A binder for this site on ribosome-binding factor A from Chloroflexus aurantiacus has to cover greasy side chains spread over strands, loops and a helix, while accommodating the polar groups among them. Burying hydrophobic surface is generally favorable, but burying a charge or amide without a partner is costly.

Target sequence: MAKHRLQQVADTMQRVLGDVIQKELKDPRVGFATVTGVEVSADLQHAKVRISVMGSPEEREAAMAALQRARGFLRKRVAEEMSYMRFVPELHLIQDTSLDYTMHMDEVFRAIQHERLVNPPKLDDEQ

Starting binder: MYEKRLRILRKLIREFKKKRRYYRRNPKYPKELKKTERILYVLEAMYRNIKERYEREKRERSQ

Predicted complex (target, then binder):
């Protein structure tokens, strides 16, 4: 039951954080940030919040910096929306790097079209 | 600004759906399938988030 409760907490936090970021943070640098996952520690003291930002590396860094400055506000809003829980996890905002792999794959794909290299199915471990 | 980002995301989603279909047919690449599915999840989440914000801002301006 504890693992199911942790997933419910994480899912709720993801929804709440997404709404607060989209609707309540007015800094324009944050506007294209998306919460893509929340992982809550078993003791409910810490939550990793994965954030994906669409933009240049500079825009992504600016968005993350703005979100880090707003972390206290975000935690306060989570506490208010989830007051039925006595815990307010500390928020650890981290960048979702899933799309960094995507950018690398696109560069390889473009090179394939020029040089006829067969790569995308074999860039990782062969299985 | 919204429209360009949505167009880029739609194109990327189409491309990665093709990759997912390829990896689903070739069970030899389970790690690549998992990565592709994560990438699609992120792309679709970003698309929904940006589209929802765009539609909300359009309604607010037309009122």
């Amino acid at each position: 039951m504890a693992k199911h409760r942790l997933q419910q907490v994480a899912d709720t936090m993801q929804r709440v954080l997404g709404d607060v970021i989209q609707k309540e943070l007015k800094d324009p640098r944050v506007g294209f940030a998306t919460v893509t996952g929340v992982e809550v520690s078993a003791d409910l003291q810490h939550a990793k919040v994965r954030i994906s930002v669409m933009g240049s590396p500079e825009e992504r860094e600016a968005a993350m910096a703005a979100l880090q400055r707003a972390r206290g506000f975000l935690r306060k809003r989570v506490a208010e929306e989830m007051s039925y829980m006595r815990f307010v996890p500390e928020l650890h905002l981290i960048q979702d790097t899933s799309l960094d792999y995507t950018m690398h794959m696109d560069e390889v794909f473009r090179a394939i079209q020029h040089e006829r290299l067969v790569n995308p199915p074999k860039l990782d471990d062969e299985q | 600004m919204y429209e360009k980002r949505l167009r880029i995301l739609r194109k990327l989603i189409r491309e990665f759906k093709k990759k997912r279909r390829y990896y689903r047919r070739n069970p030899k690449y389970p790690k690549e399938l998992k990565k592709t599915e994560r990438i699609l999840y992120v792309l679709e989440a970003m698309y929904r988030n940006i589209k929802e914000r765009y539609e909300r801002e359009k309604r607010e301006r037309s009122q």

The binder has two helices joined by a loop. At the start, helix 1 rests mainly on target F32 and M54, while helix 2 runs across target T34, T36 and L99. All structures and binding effects here are computed, and none has been tested experimentally. Each variant changes binder residues in the incumbent, the best design so far, and is compared with it.

## Variant 1

Problem. What does K31L+R53K, both in helix 2, do to binding?

Solution. It is predicted to strengthen binding and becomes the incumbent. K53 still lies against target Q22 but gives up arginine's packing and backbone hydrogen bond at target G31. Position 31 has no steady partner before or after. The pose shifts and binder N49 now packs against target T34, but the contacts do not reveal which change helps.

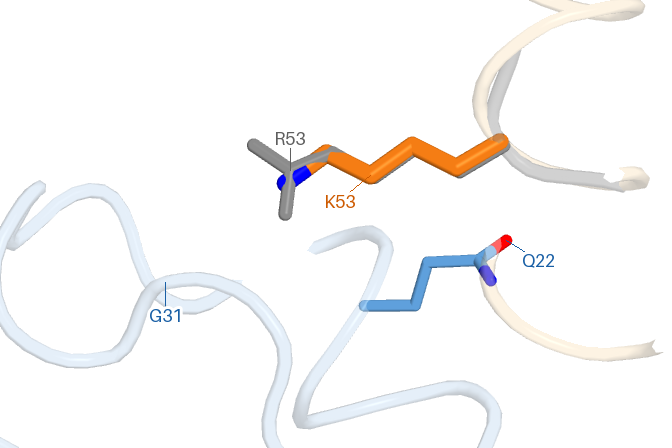
R53K near target Q22 and G31, with the old side chain in gray overlaid on the new pose, the new one in orange and the target in blue. Only one of the repeated predictions is pictured each time, with dashes for its possible hydrogen bonds; the text follows the consensus of the predictions, so the two can differ.

## Variant 2

Problem. How does R14Q+I39W, one change in each helix, fare?

Solution. It is predicted to weaken binding greatly and is discarded. No reliable pose emerges, so the new contacts are unknown. R14 has no steady partner, whereas I39 sits against target L99 and T102, suggesting that tryptophan is too bulky there.

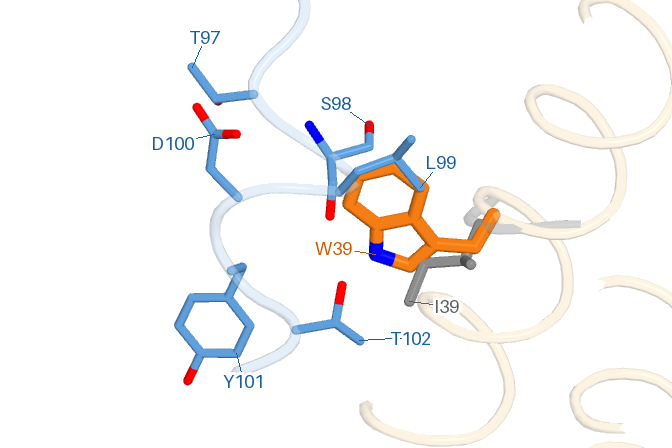
I39W overlaid on the incumbent's pose, beside target L99, Y101 and T102.

## Variant 3

Problem. What follows from K4Q+R14M, which removes positive charge from helix 1?

Solution. Predicted binding is essentially unchanged, and the incumbent stays. K4 only grazes target I112, and Q4, R14 and M14 have no lasting contacts. Position 14's apparent tolerance fits the suspicion about I39W.

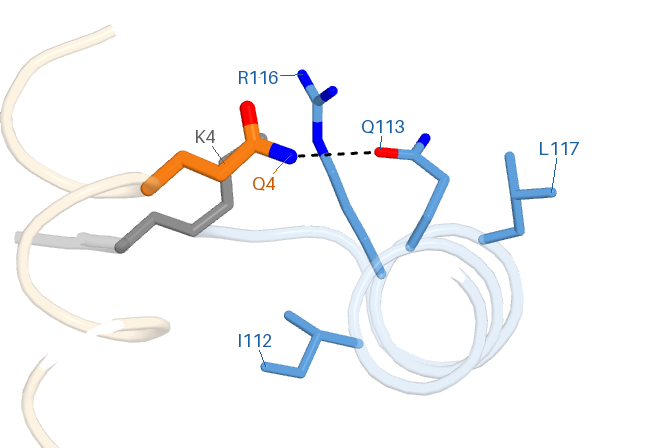
K4Q near target I112, Q113 and R116.

## Variant 4

Problem. What is the effect of K19Y+Y22F+K35M, spanning both helices?

Solution. These changes are predicted to strengthen binding, and all are carried forward. Binder positions 19 and 22 previously lack steady partners. Now Y19 hydrogen-bonds to target D106 and packs against it and F109, while F22 meets target F109, I112 and R116. M35 trades lysine's hydrogen bond and packing at target Y101 for contact with M105. Binder Y23 and Y29 also join in around target I112. Covering this helix's hydrophobic face plausibly explains the gain, though no single change can be credited.

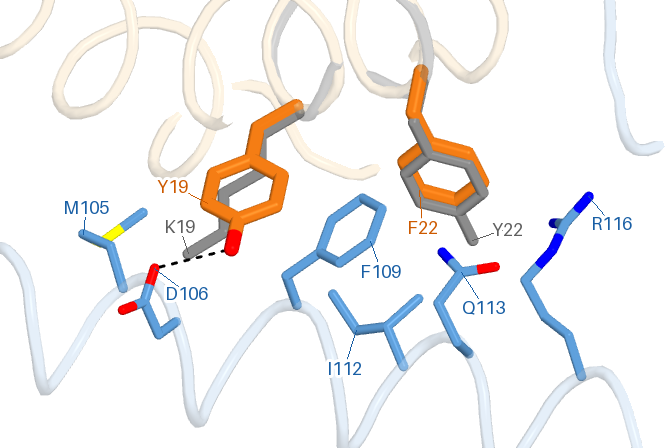
K19Y+Y22F beside target D106, F109, I112 and R116, with the old binder overlaid on the new pose.

## Variant 5

Problem. What happens with R5Y+A45L, which puts a ring in helix 1 and enlarges a helix 2 residue?

Solution. The model predicts little difference in binding, so neither is kept. Y5 retains arginine's packing on target F32 and M54 but not its hydrogen bond to the M54 backbone. L45, like alanine, only brushes the target. Binder M1 gains target F32 while binder I8 loses M54, so gains and losses may cancel.

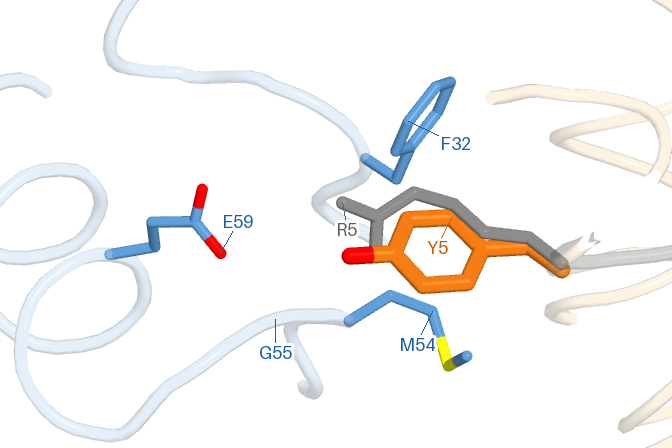
R5Y beside target F32 and M54.

## Variant 6

Problem. How does A45L+K58L, both in helix 2, compare?

Solution. Predicted binding holds level, and the incumbent stands. L45 now packs against target T36, where alanine only skims T34, and position 58 remains without a partner. An added contact need not bring an advantage.

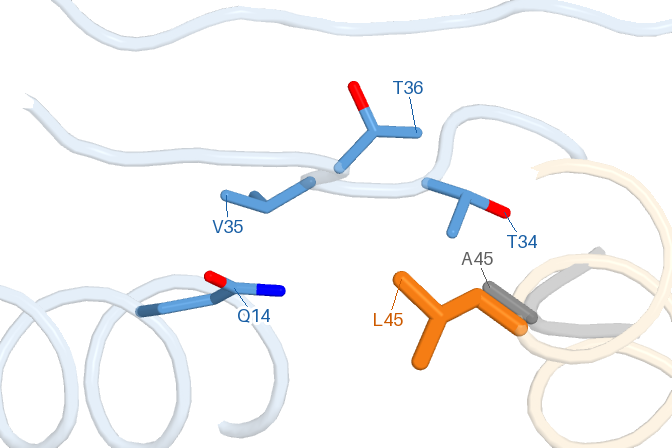
A45L near target Q14, T34 and T36.

## Variant 7

Problem. What does R5W+M46L do, with a change in each helix?

Solution. It leaves predicted binding about the same and is not adopted. W5 covers target F32 and M54 without arginine's backbone hydrogen bond, and binder I8 again loses M54. L46 keeps methionine's contacts with target T34, M54 and L99 and adds S52, suggesting that either hydrophobic side chain can serve.

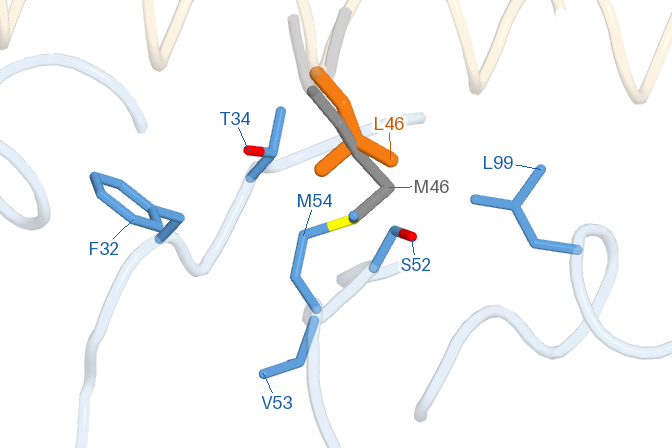
M46L among target T34, S52, M54 and L99.

## Variant 8

Problem. What comes of R5K+R38L, which replaces an arginine in each helix?

Solution. The pair is predicted to weaken binding severely and is dropped. The model finds no trustworthy pose. Leucine cannot form R38's salt bridge with target D96, and lysine may not reproduce R5's fit on target F32 and M54. Since position 5 accepts other replacements, the salt bridge is the likelier cause, but it is not tested alone.

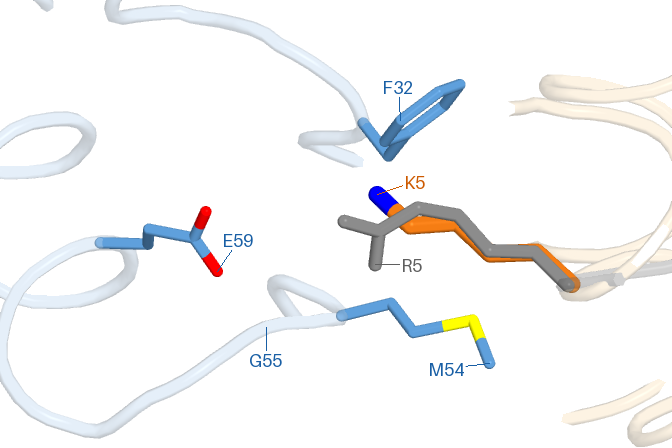
R5K overlaid on the incumbent's pose, near target F32 and M54.

## Variant 9

Problem. How does R5I+R25Y, within helix 1, affect binding?

Solution. Weaker binding is predicted, so the incumbent remains. I5 touches target F32 and M54 but lacks the backbone hydrogen bond, and binder I8 loses M54. Y25 gives up arginine's faint contact with target E126. The aromatic replacements at position 5 suffer the same losses without penalty, so isoleucine may cover the patch less well, or R25Y may be responsible.

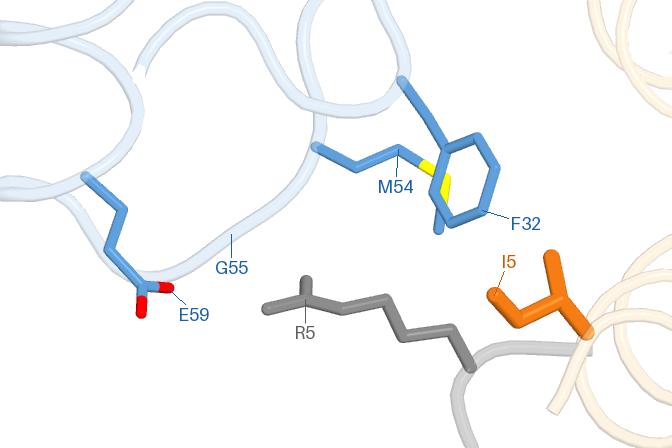
R5I beside target F32 and M54.

## Variant 10

Problem. What is the result of Y2F+I39M+L43W, spread over both helices?

Solution. This variant is predicted to weaken binding sharply and is set aside. F2 keeps tyrosine's contact with target F32. M39 retains target T102 and M105 but exchanges Y101 for L99, while W43 extends from L99 to T102. Both now press on the same target residues, so crowding is a reasonable, unproven explanation.

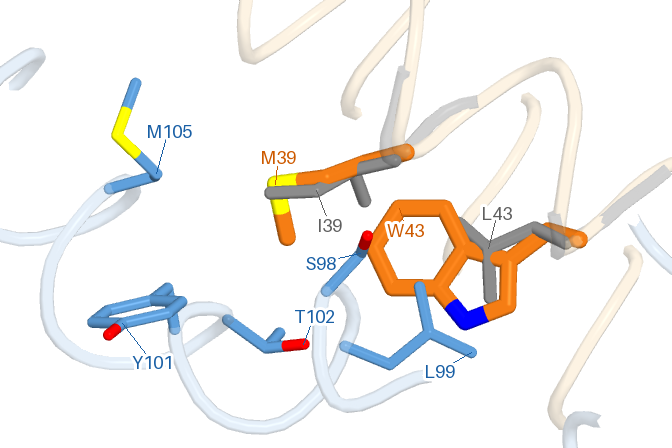
I39M+L43W against target L99, Y101, T102 and M105.

## Variant 11

Problem. What does F16P+E32M+M46I do, placing a proline in helix 1 and altering helix 2?

Solution. Binding is predicted to stay much the same, and nothing is carried forward. P16 keeps target M105 but loses T102, M32 moves from target M105 to V108, and I46 keeps target T34 while exchanging M54 and L99 for S52. Proline usually disrupts helices, but new contacts from binder Y19 and T36 to target M105 may compensate.

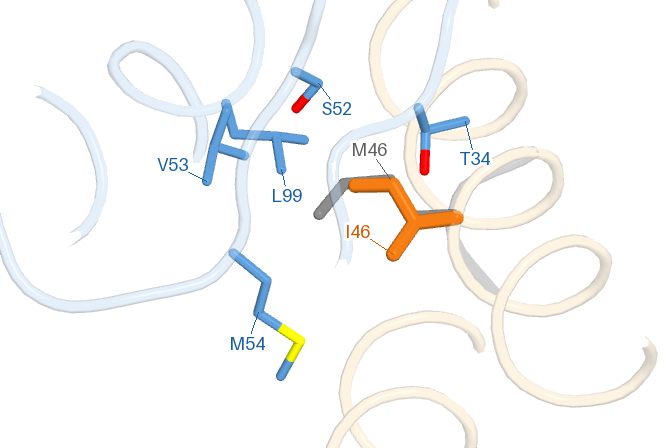
M46I near target T34, S52, M54 and L99.

## Variant 12

Problem. How does Y19F+I50L, a conservative change in each helix, perform?

Solution. It is predicted to weaken binding and is rejected. F19 still packs against target D106 and F109 but has no hydroxyl to hydrogen-bond with D106. L50 meets target F32 as isoleucine does. The missing bond is the visible difference, though the leucine's shape could also matter.

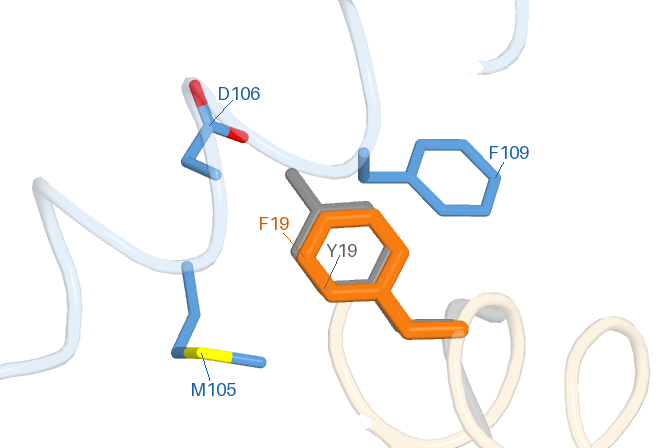
Y19F beside target M105, D106 and F109.

## Variant 13

Problem. What happens when the loop and helix 2 receive P27I+I50L?

Solution. No appreciable change in binding is predicted, and the incumbent stays. I27 just reaches target Q127, where proline has no steady partner, and L50 preserves the contact with target F32. I50L therefore seems an unlikely sole cause of the previous loss.

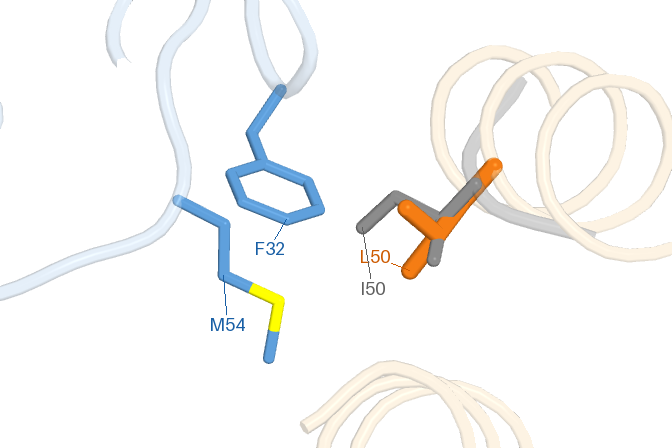
I50L near target F32 and M54.

## Variant 14

Problem. What is the effect of L43A+N49D in helix 2?

Solution. The pair is predicted to strengthen binding, giving a new incumbent. A43 largely withdraws from target L99. D49 keeps asparagine's packing and hydrogen bond at target T34 and its backbone bond to Q22, but loses the side-chain bonds to target Q22 and the A33 backbone. Binder L12 gains target T102, while binder I39 loses M105 and M46 loses L99. A smaller residue at 43 may let the helices settle better, although the two changes are not separated.

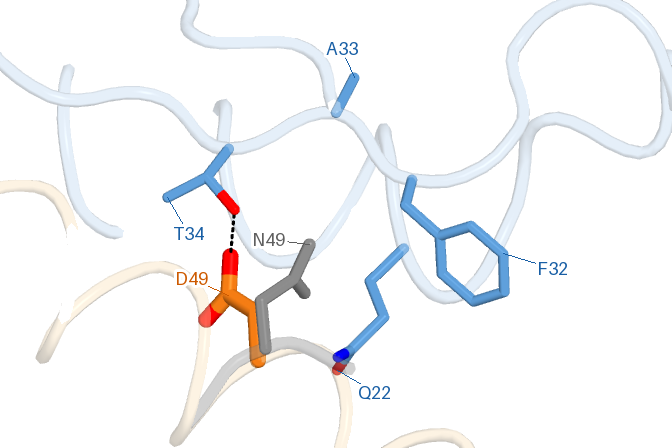
N49D near target Q22, A33 and T34.

## Variant 15

Problem. How does R5Y+Y19F in helix 1 compare?

Solution. Predicted binding is effectively the same, so neither change is retained. Y5 packs on target F32 and M54 like arginine, and F19 keeps its packing while losing the hydrogen bond to target D106. Binder I8 loses target M54, and I39 regains M105. The Y19 hydroxyl thus appears dispensable in this setting, which tempers the reading of variant 12.

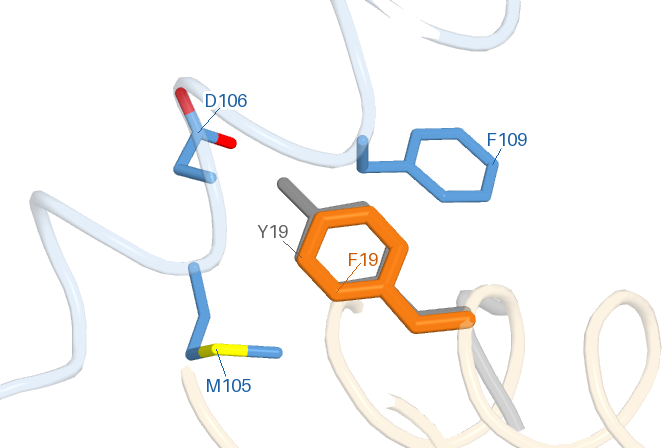
Y19F beside target D106 and F109.

## Variant 16

Problem. What follows from L12I+K53R, one change per helix?

Solution. The effect on predicted binding is negligible, and the incumbent holds. I12 keeps leucine's contact with target T102. R53 stays on target Q22, adds F32 and hydrogen-bonds to the G31 backbone. That bond appears to be worth little, consistent with its loss in variant 1.

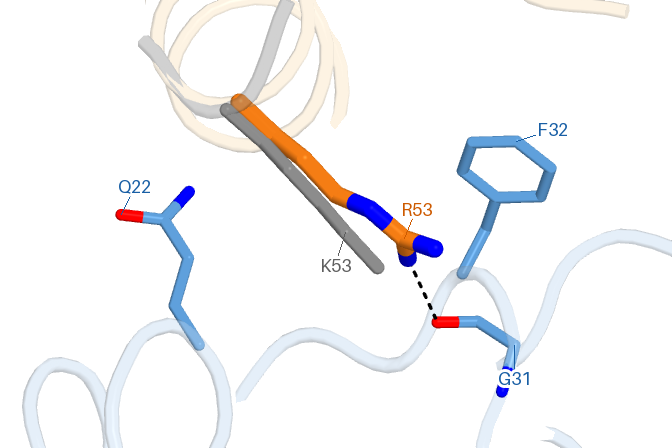
K53R near target Q22, G31 and F32.

## Variant 17

Problem. What does Y23E+I39Y do, removing a ring from helix 1 and adding one to helix 2?

Solution. It is predicted to weaken binding substantially and is discarded. E23 abandons tyrosine's packing on target F109 and I112, and Y39 moves from target Y101 and T102 to S98 and L99. The pose shifts, and binder L12, F16 and Y19 lose contacts along the target helix. Both an uncovered hydrophobic patch and excess bulk at 39 could contribute.

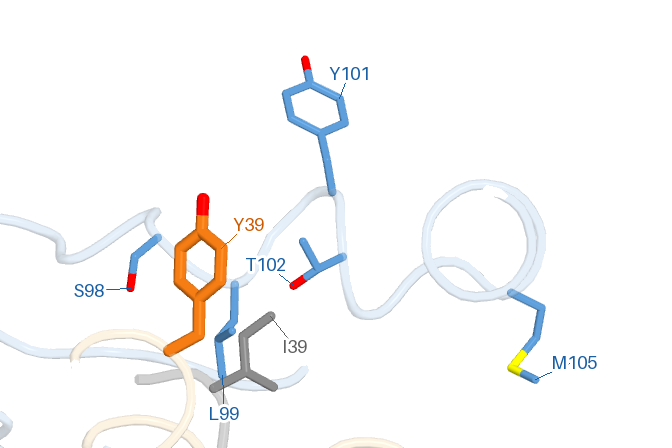
I39Y near target S98, L99, Y101 and T102.

## Variant 18

Problem. How does Y2H+Y23G+A43I, involving both helices, fare?

Solution. Much weaker binding is predicted, and the incumbent remains. H2 keeps contact with target F32, but G23 has no side chain to cover target F109 and I112. I43 restores packing on target L99, while binder L12 loses T102, reversing what accompanied L43A. The lost ring, glycine's poor fit to helices and renewed bulk at 43 are all plausible causes.

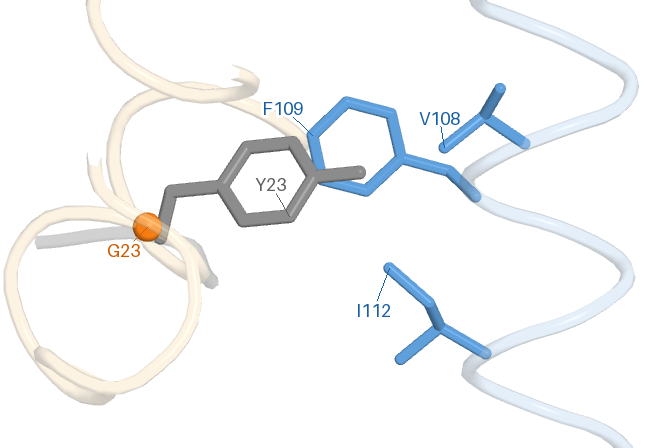
Y23G beside target V108, F109 and I112.

## Variant 19

Problem. What comes of R5A+F22H+E52V, across the two helices?

Solution. These changes are predicted to weaken binding and are not kept. A5 still touches target F32 and M54, and V52 only grazes target Q22, as glutamate does. H22 retains target F109 but loses I112, Q113 and R116. Binder N26 and R56 also lose hydrogen bonds to target R116 and Q22, respectively. The smaller, more polar ring probably covers this patch poorly, though R5A may share responsibility.

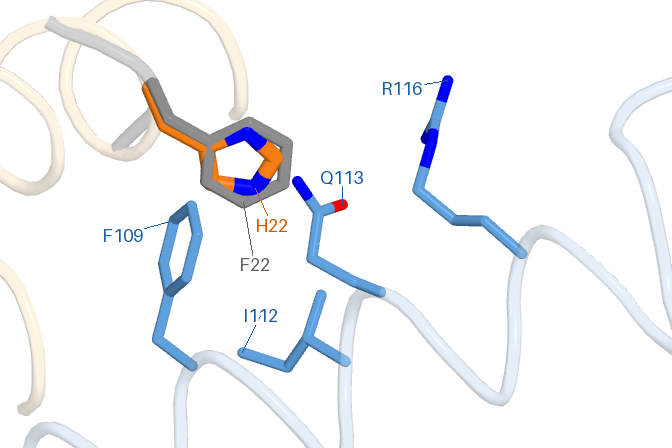
F22H near target F109, I112, Q113 and R116.

## What the target wants

The best design overall is variant 14, carrying K19Y+Y22F+K31L+K35M+L43A+N49D+R53K. It is predicted to bind much more strongly than the start, with a confidently modeled interface.

Final binder: MYEKRLRILRKLIREFKKYRRFYRRNPKYPLELKMTERILYVAEAMYRDIKEKYEREKRERSQ

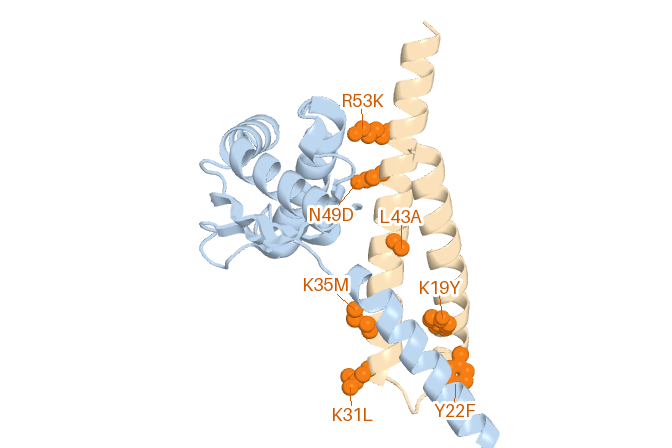
The final complex, with the target in pale blue, the binder in pale orange and side chains that differ from the start as orange spheres.

The predictions favor aromatic residues at binder positions 19, 22 and 23 over target F109 and I112, with methionine at 35 against target M105. Target F32 and M54 are covered by binder Y2, R5, I8, L9, M46 and I50. Position 5 accepts arginine or a large aromatic, and 46 accepts methionine, leucine or isoleucine.

Around target L99 and T102, the models prefer compact side chains: isoleucine at binder 39, valine at 42 and alanine at 43. Polar partners complete the interface, with binder R38 pairing with target D96, Y41 with Q14, D49 with T34 and R56 with Q22.

The predictions argue against enlarging binder positions 39 or 43, replacing the rings at 22 or 23 with smaller or more polar residues, and removing the R38 salt bridge. Each of these warnings is an inference from changes made in combination.